A methionine sits in the loop that joins a helix to a strand near the start of our target, the biotin carboxyl carrier protein of acetyl-CoA carboxylase from Carnobacteriaceae. Its greasy side chain is part of the site addressed here by a 72-residue minibinder. The structures are computed, not measured, so every effect on binding is a prediction.

Target: MMSFEKIKELIQLVNQSEMMYVDIKTDDMHITLSKREQADLVHAPLSHNQTQTDSKQEISVVTNDETIPTQAISQGNIIESPLVGVAYLSPAPDLSPFKQVGDTVAVGDVLCIVEAMKIMNEIKSDVAGVVTEIMVDNQQIVEFGQPLFRIL

Starting binder: SRYMARMAAALRVIRIVLEEARAQGITPRVIEFDMRKLRATAIIRLERKSGEISYLRIDIRFRRNPDDPDNN

Here is the predicted structure of the unmutated complex.
């Protein structure tokens, strides 16, 4: 199911991020990627960093305890279409979409365009967050109140 | 925040899966996304042109940051 090119993209993403383990499984496919940060620690001058200036980074002083909420798991804010029209996910047919799943958005960022009666209406995010779901296809007819994006 | 960065990374994994499914003529939909401090999981519903439905599960685990006491 997953092409070689997409597997390479996934590997590069894992290498560039804090992800240490990714498992993707369906009835037809099972891909597991695992990264070990401690490889070669025996030869690496591990904490001989001297930049470990134990001068204590006071930045962490403002950090509170483990009060990180575990709520709002699969919810988020739904951006709905304000009118009936045709949705366009990119600014032009041959250009990349305004936003994709995984992109960070700020308040006022354009997410898509809904065209009605020859008028182009930019659909902007009213919240800051990350796009978790795009519920509309390019050139799809959308209805008033139809969900378009989920932002967390 | 580092939490939002981890979430964005997890969602980029999801995006890669969605793109591959679409390239194969499969209609994907994220039906669940569970983001925890150092772990993310997702379930994607895959609908084939025949109408057949199957599910794809993603499980991601993140590095604990030794320089940040909590990775808030």
């Amino acid at each position: 199911m997953m092409s070689f090119e997409k597997i390479k993209e996934l590997i590069q993403l894992v290498n560039q991020s804090e992800m240490m383990y990714v498992d993707i499984k369906t009835d037809d496919m099972h891909i597991t990627l695992s990264k070990r940060e401690q490889a070669d620690l025996v030869h690496a001058p591990l904490s001989h960093n001297q930049t470990q200036t134990d001068s204590k980074q006071e930045i962490s002083v403002v950090t509170n305890d483990e009060t990180i909420p575990t709520q709002a798991i699969s919810q988020g804010n739904i951006i709905e279409s304000p009118l009936v029209g045709v949705a366009y996910l990119s600014p032009a047919p041959d250009l990349s979409p305004f936003k994709q799943v995984g992109d960070t958005v700020a308040v006022g960022d354009v997410l898509c365009i809904v065209e009605a009666m020859k008028i182009m209406n930019e659909i902007k995010s009213d919240v800051a967050g990350v796009v978790t779901e795009i519920m509309v296809d390019n050139q799809q007819i959308v209805e008033f109140g139809q969900p378009l994006f989920r932002i967390l | 925040s580092r939490y939002m960065a981890r979430m964005a990374a997890a969602l980029r994994v999801i995006r890669i899966v969605l793109e591959e499914a679409r390239a194969q003529g499969i209609t994907p939909r994220v039906i669940e996304f569970d983001m925890r401090k150092l772990r993310a999981t997702a379930i994607i519903r895959l609908e084939r042109k025949s109408g057949e439905i199957s599910y794809l599960r993603i499980d991601i685990r993140f590095r604990r940051n030794p320089d940040d006491p909590d990775n808030n």

That methionine is the target's Met19. The binder initially lays its first helix against Met19 and the target's helix, while its third strand pairs with the target's backbone from Met20 to Lys25. Each step mutates the current lead and is compared with it. Mutations always refer to the binder.

Q: What happens with L56F, in the third strand?

A: It ranks lower. Leu56 rests against the target's Ile24 and Thr26, whereas the phenylalanine variant cannot be placed with confidence. A rigid ring may fit this spot less well than a branched chain.

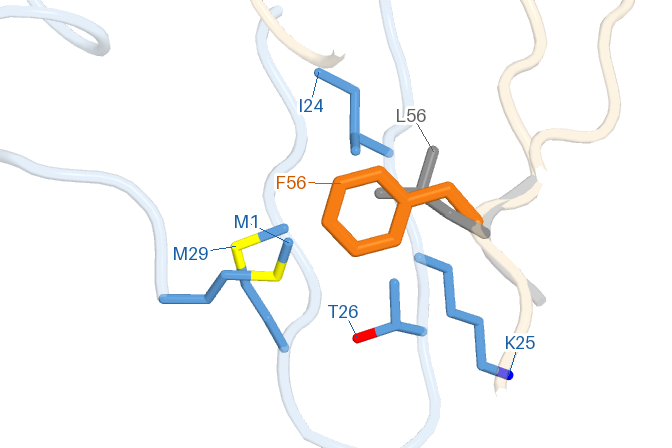
L56F near target Ile24 and Thr26, with the old side chain gray, the new one orange and target residues blue. Dashes in these pictures mark polar contacts in a single prediction; the text counts only contacts that most of the models share.

Q: How does R15K, in the helix, fare?

A: The ranking hardly moves. Arg15 touches the target's Gln100 and forms a salt bridge with Asp103; lysine keeps the charge but finds no lasting partner. The binder shifts, and its Arg48 loses a salt bridge to target Asp28, so both bridges look dispensable.

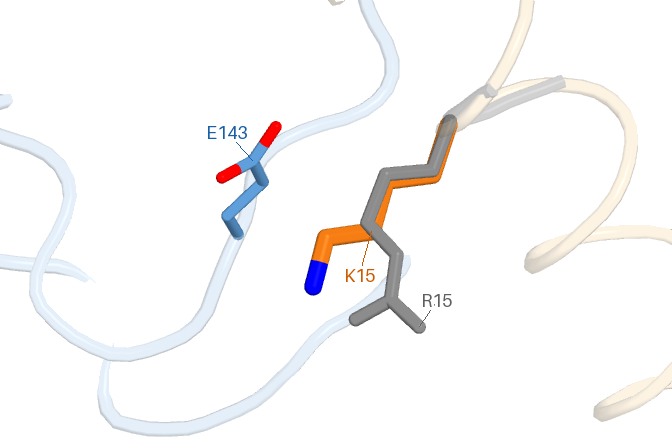
R15K with target Glu143.

Q: What about F33H, in the first strand?

A: Binding is predicted to be weaker. Phe33 only grazes the target's Ile73 and Thr132, and histidine holds no contact. The pose moves and the Arg48 bridge goes, but that also happens with R15K at no cost, leaving this drop unexplained.

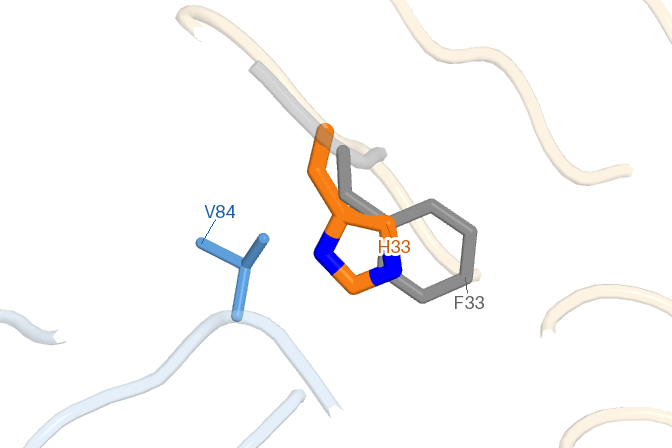
F33H with target Val84.

Q: What do L11D and Q24Y do together in the helix?

A: The pair is computed to be unfavorable. Leu11 lies on the target's Val101, Gly102, Val130 and Thr132, and Gln24 touches Met1 and hydrogen-bonds to its backbone. The variant's placement is uncertain. A charge on a largely nonpolar patch could be responsible, as could the bulky tyrosine.

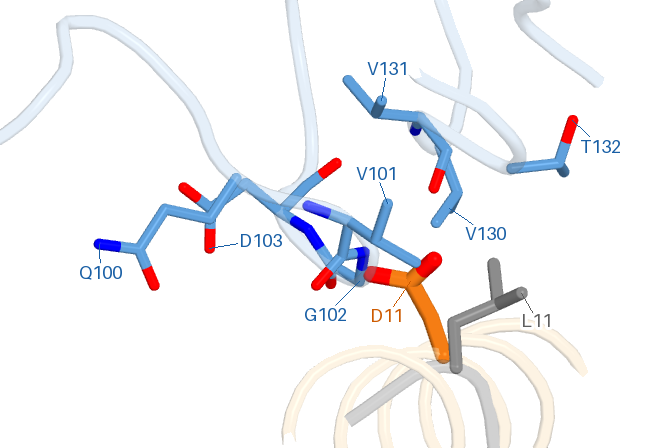
L11D near target Val101, Gly102, Val130 and Thr132.

Q: And R2Y in the helix with F62R in the third strand?

A: This variant ranks far lower, with no reliable pose. In the current lead, Arg2 forms a salt bridge with the target's Glu18, and Phe62 leans on Glu18 and Met19. One mutation removes a complementary charge and the other puts a charge beside methionine, so either might hurt.

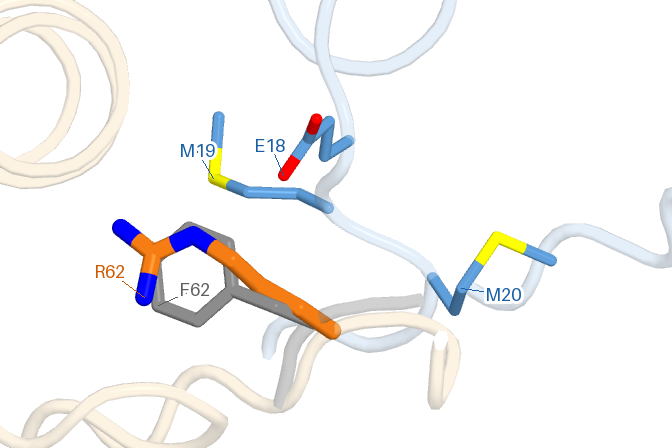
F62R near target Glu18, Met19 and Met20.

Q: What is the effect of V13W, in the helix?

A: The predicted effect is strongly negative. Val13 nestles against the target's Leu10 and Met19, and with tryptophan the model finds no convincing arrangement. The large double ring probably needs more room than this hydrophobic spot offers.

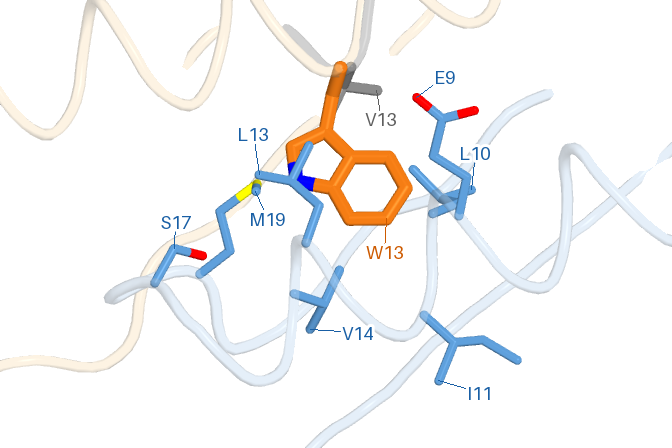
V13W near target Leu10, Leu13 and Met19.

Q: How does K37P, in a loop, combine with F62L?

A: The result is inferior by the score, and its pose is doubtful. Lys37 has no regular target partner, though proline could distort its loop. Leucine stays hydrophobic but may cover the target's Glu18 and Met19 less well than Phe62 does.

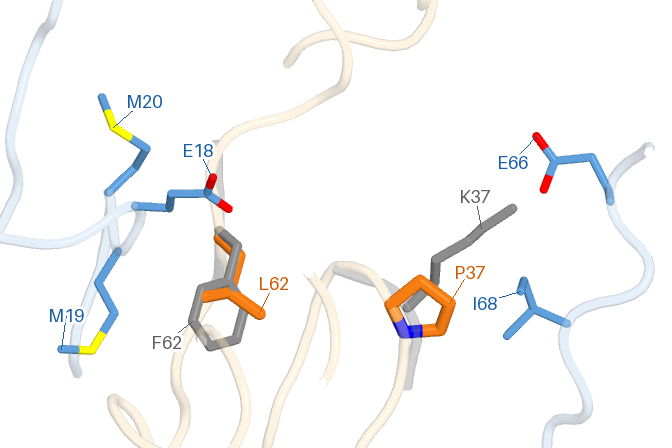
F62L and K37P, with target Glu18, Met19, Met20, Glu66 and Ile68.

Q: What comes of A9F in the helix plus R63Q just past the third strand?

A: Binding is predicted to be much weaker, and no dependable pose emerges. Ala9 brushes the target's Leu13, Ser17 and Met19, where a ring may be crowded. Arg63 lies against Met20 and makes a backbone hydrogen bond with Glu18. Glutamine could in principle keep that bond, but the two mutations' effects cannot be separated.

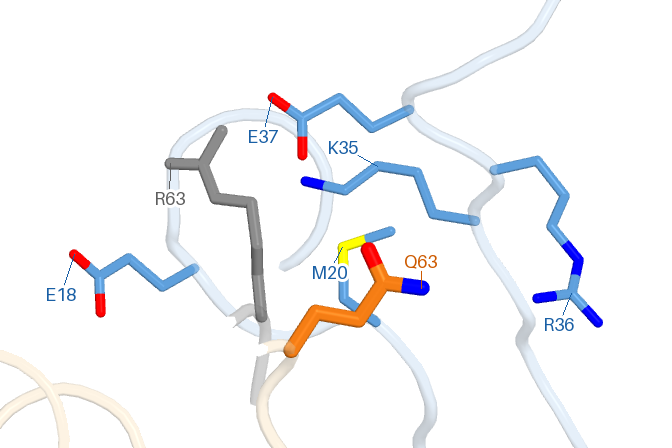
R63Q near target Glu18, Met20 and Lys35.

Q: Where does V17Y, in the helix, land when paired with F62I?

A: Far lower in the ranking, with an unresolved placement. Val17 meets the target's Ile24, and tyrosine may be too large there. Isoleucine also removes the ring beside Glu18 and Met19. Every replacement of Phe62 so far accompanies a decline, which suggests the ring matters, although each comes with another mutation.

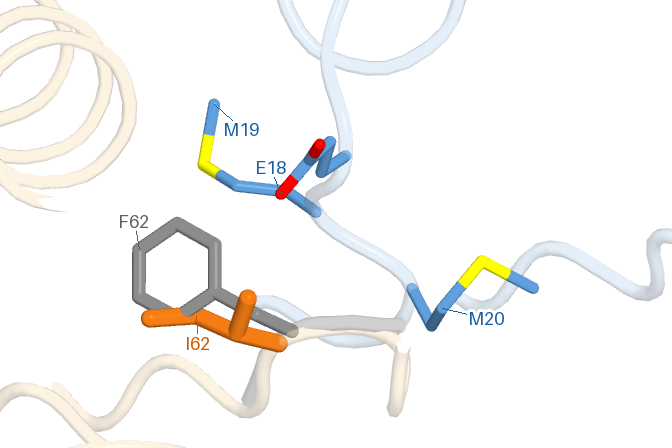
F62I near target Glu18, Met19 and Met20.

Q: What do the helix mutations A8E and L11I bring?

A: The predicted effect is neutral. Position 8 has no persistent target contact as either residue. Ile11 leaves the patch around target Val101 as the binder moves, while binder Arg63 gains packing against Glu18. That patch seems optional, so its loss alone is unlikely to explain the L11D variant.

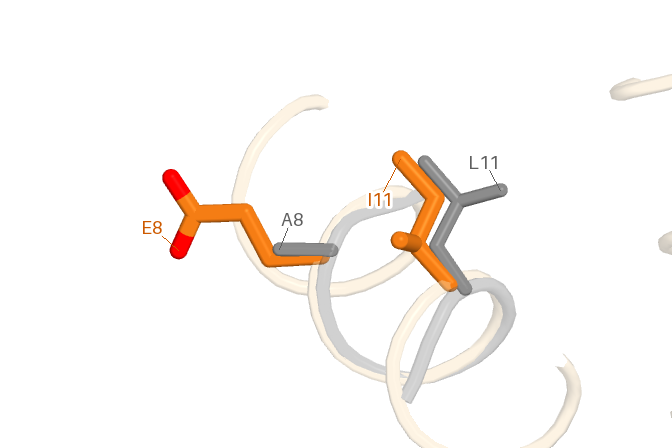
A8E and L11I, with no target residue close enough to draw.

Q: What happens with Y55P, in the third strand?

A: It ranks higher and becomes the current lead. Tyr55 skims the target's Lys25 and Thr26; proline does likewise and also grazes Asp27. The pose shifts, costing binder Arg2 its bridge to Glu18. Such faint contacts do not explain the gain, though proline may steady the backbone next to Leu56.

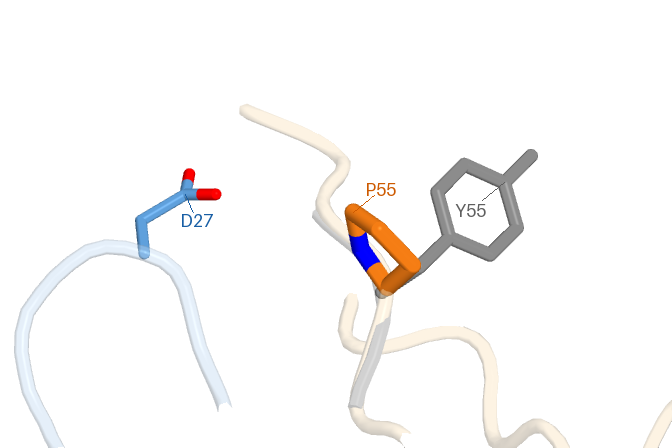
Y55P with target Asp27.

Q: How about Y3M in the helix with P28Q in the first strand?

A: The combination is computed to be highly unfavorable, and its pose is uncertain. Neither original residue is in sustained contact with the target, so the interface offers no explanation. An effect on the binder's own fold is possible.

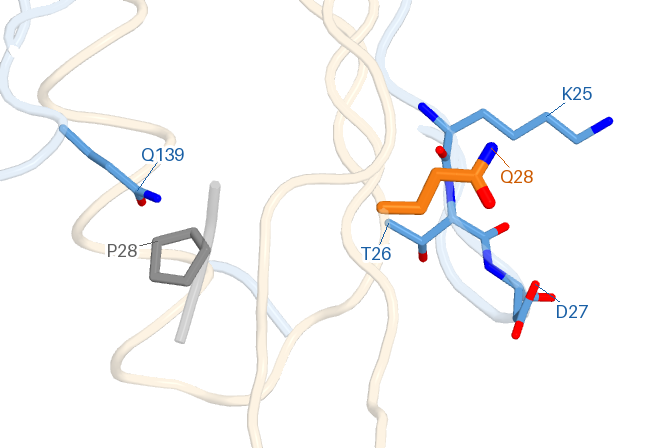
P28Q near target Lys25, Thr26, Asp27 and Gln139.

Q: What follows from E20K in the helix and R61Q in the third strand?

A: The design is predicted to bind more weakly. Glu20 touches the target's Met2, Ser3 and Lys6 and hydrogen-bonds to Ser3, including its backbone. Lys20 merely touches Met1 and Met2, and binder Leu56 slips off Ile24. Gln61 keeps the backbone bonds to Met20 and Tyr21 and the packing on Tyr21. That points toward position 20, where lysine cannot accept hydrogen bonds and may be repelled by Lys6.

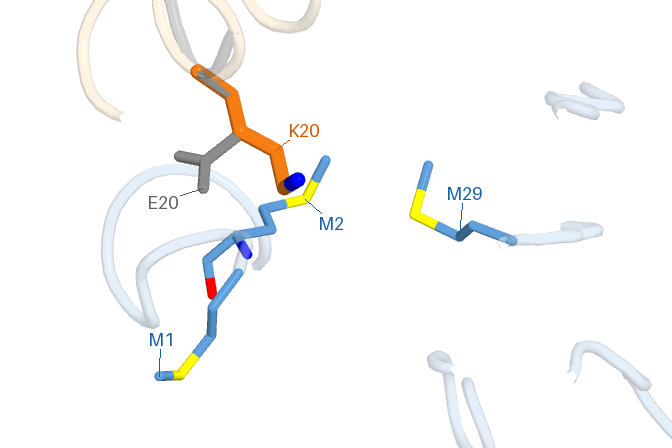
E20K with target Met1, Met2 and Met29.

Q: How do Q24R in the helix and D59N in the third strand perform?

A: They are superior by the score, and both join Y55P in the current lead. Arg24 keeps glutamine's contacts with the target's Met1, and Asn59 keeps the backbone bond to Asp23. The binder resettles and Arg2 regains its bridge to Glu18. Removing a negative charge opposite Asp23 may ease repulsion, but neither mutation is tested alone.

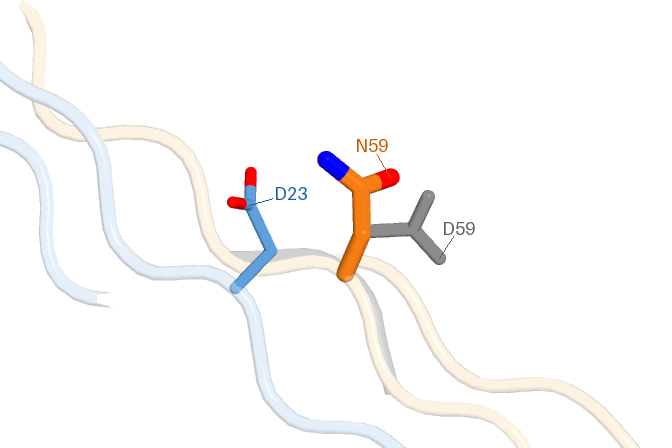
D59N with target Asp23.

Q: What about V13A with R24K, both in the helix?

A: The predicted effect is negative. Ala13 only brushes the target's Leu10, Leu13 and Met19, where valine sits firmly against Leu10 and Met19. Lys24 keeps the hydrogen bond to Met1 but not the packing, and binder Leu11 leaves Val101, Gly102 and Thr132 as the pose moves. Together with V13W, this suggests that position 13 suits a medium-sized side chain, though R24K may contribute.

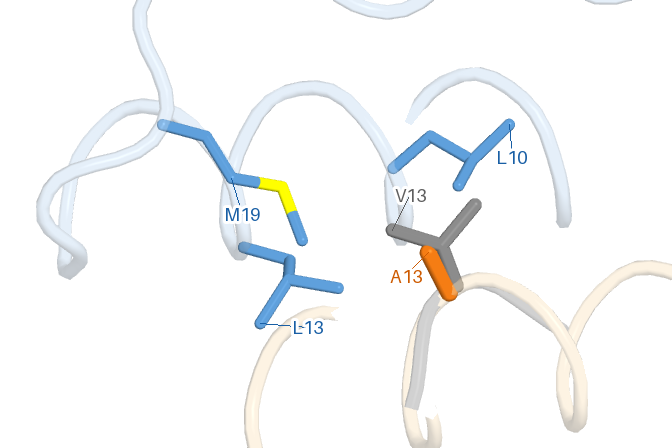
V13A with target Leu10, Leu13 and Met19.

Q: What does A5M do in the helix?

A: It ranks about level, and the current lead stays. Neither residue engages the target consistently. In the shifted pose, binder Ala9 settles onto Met19 while Leu11 leaves Val101, Gly102 and Thr132, again at no apparent net cost.

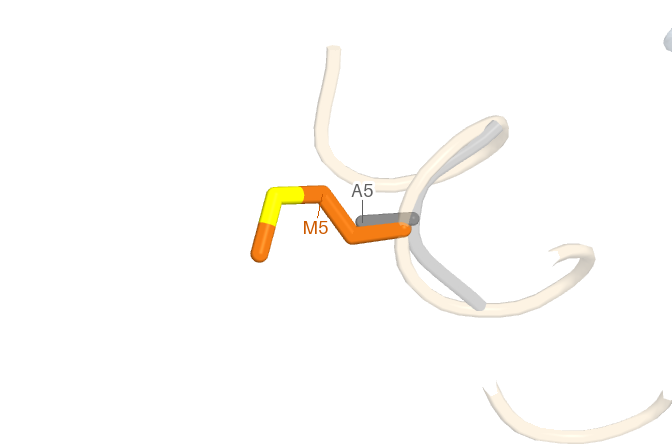
A5M, with no target residue close enough to draw.

Q: How do the helix mutations L18R and E20D fare?

A: The variant is predicted to bind more tightly, and both mutations are kept. Leu18 only grazes the target's Val101, and arginine has no fixed partner. Asp20 preserves the hydrogen bonds to Ser3 and the packing on Met2 and Lys6. As the pose shifts, binder Ala9 gains Met19 and Val17 gains Met2, while Leu11 leaves the Val101 patch. The shorter acid may draw the helix closer, but the credit belongs to the pair.

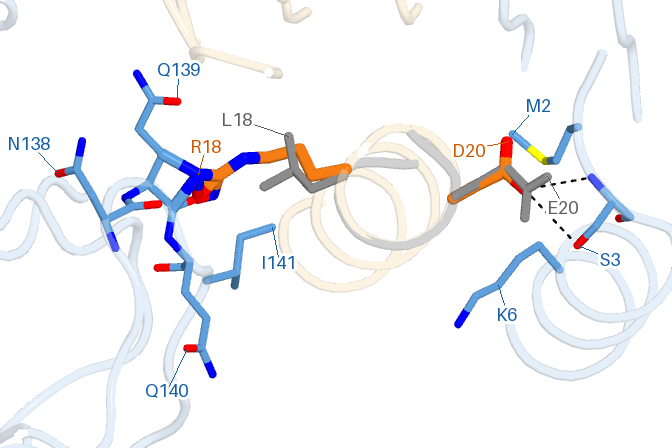
E20D and L18R, with target Met2, Ser3, Lys6 and Asn138 through Ile141.

The best design carries L18R, E20D, Q24R, Y55P and D59N. It ranks far higher than the start, and its interface is modelled with confidence.

Final binder: SRYMARMAAALRVIRIVREDARARGITPRVIEFDMRKLRATAIIRLERKSGEISPLRINIRFRRNPDDPDNN

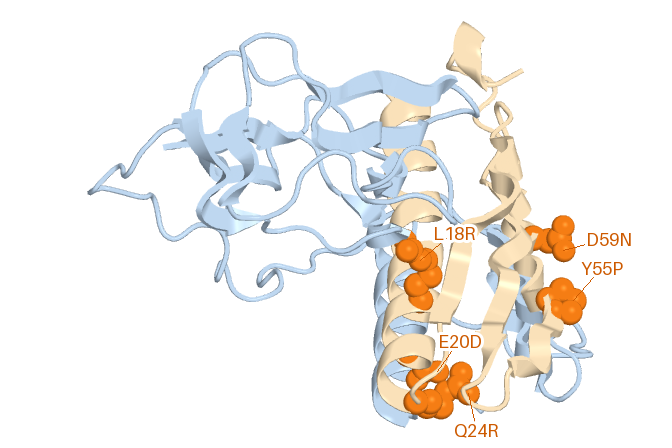
The final complex, with the target pale blue, the binder pale orange and the changed side chains as orange spheres.

For this target, the predictions favor a binder that pairs with the exposed strand and lays a helix alongside it. Binder positions 57, 59, 61 and 63 supply backbone bonds from the target's Lys25 back to Glu18, with neutral Asn59 opposite Asp23 and proline at 55 just before the pairing begins. Compact nonpolar side chains, Ala9, Val13, Ile16, Val17, Leu56 and Ile60, cover the surface formed by the target's Met2, Leu10, Met19, Val22 and Ile24, and Phe62 adds a ring beside Met19.

Around that core, the models favor an acid at binder position 20 for the target's Ser3, with Arg24 against Met1, Glu19 pairing with Lys6, and Arg2 and Arg6 facing Glu18. The patch around target Val101 appears optional. They disfavor large rings at binder positions 13 and 56. On the less certain evidence of paired mutations, also avoid rings at 9 and 17, alanine at 13, lysine at 20 and the loss of Phe62.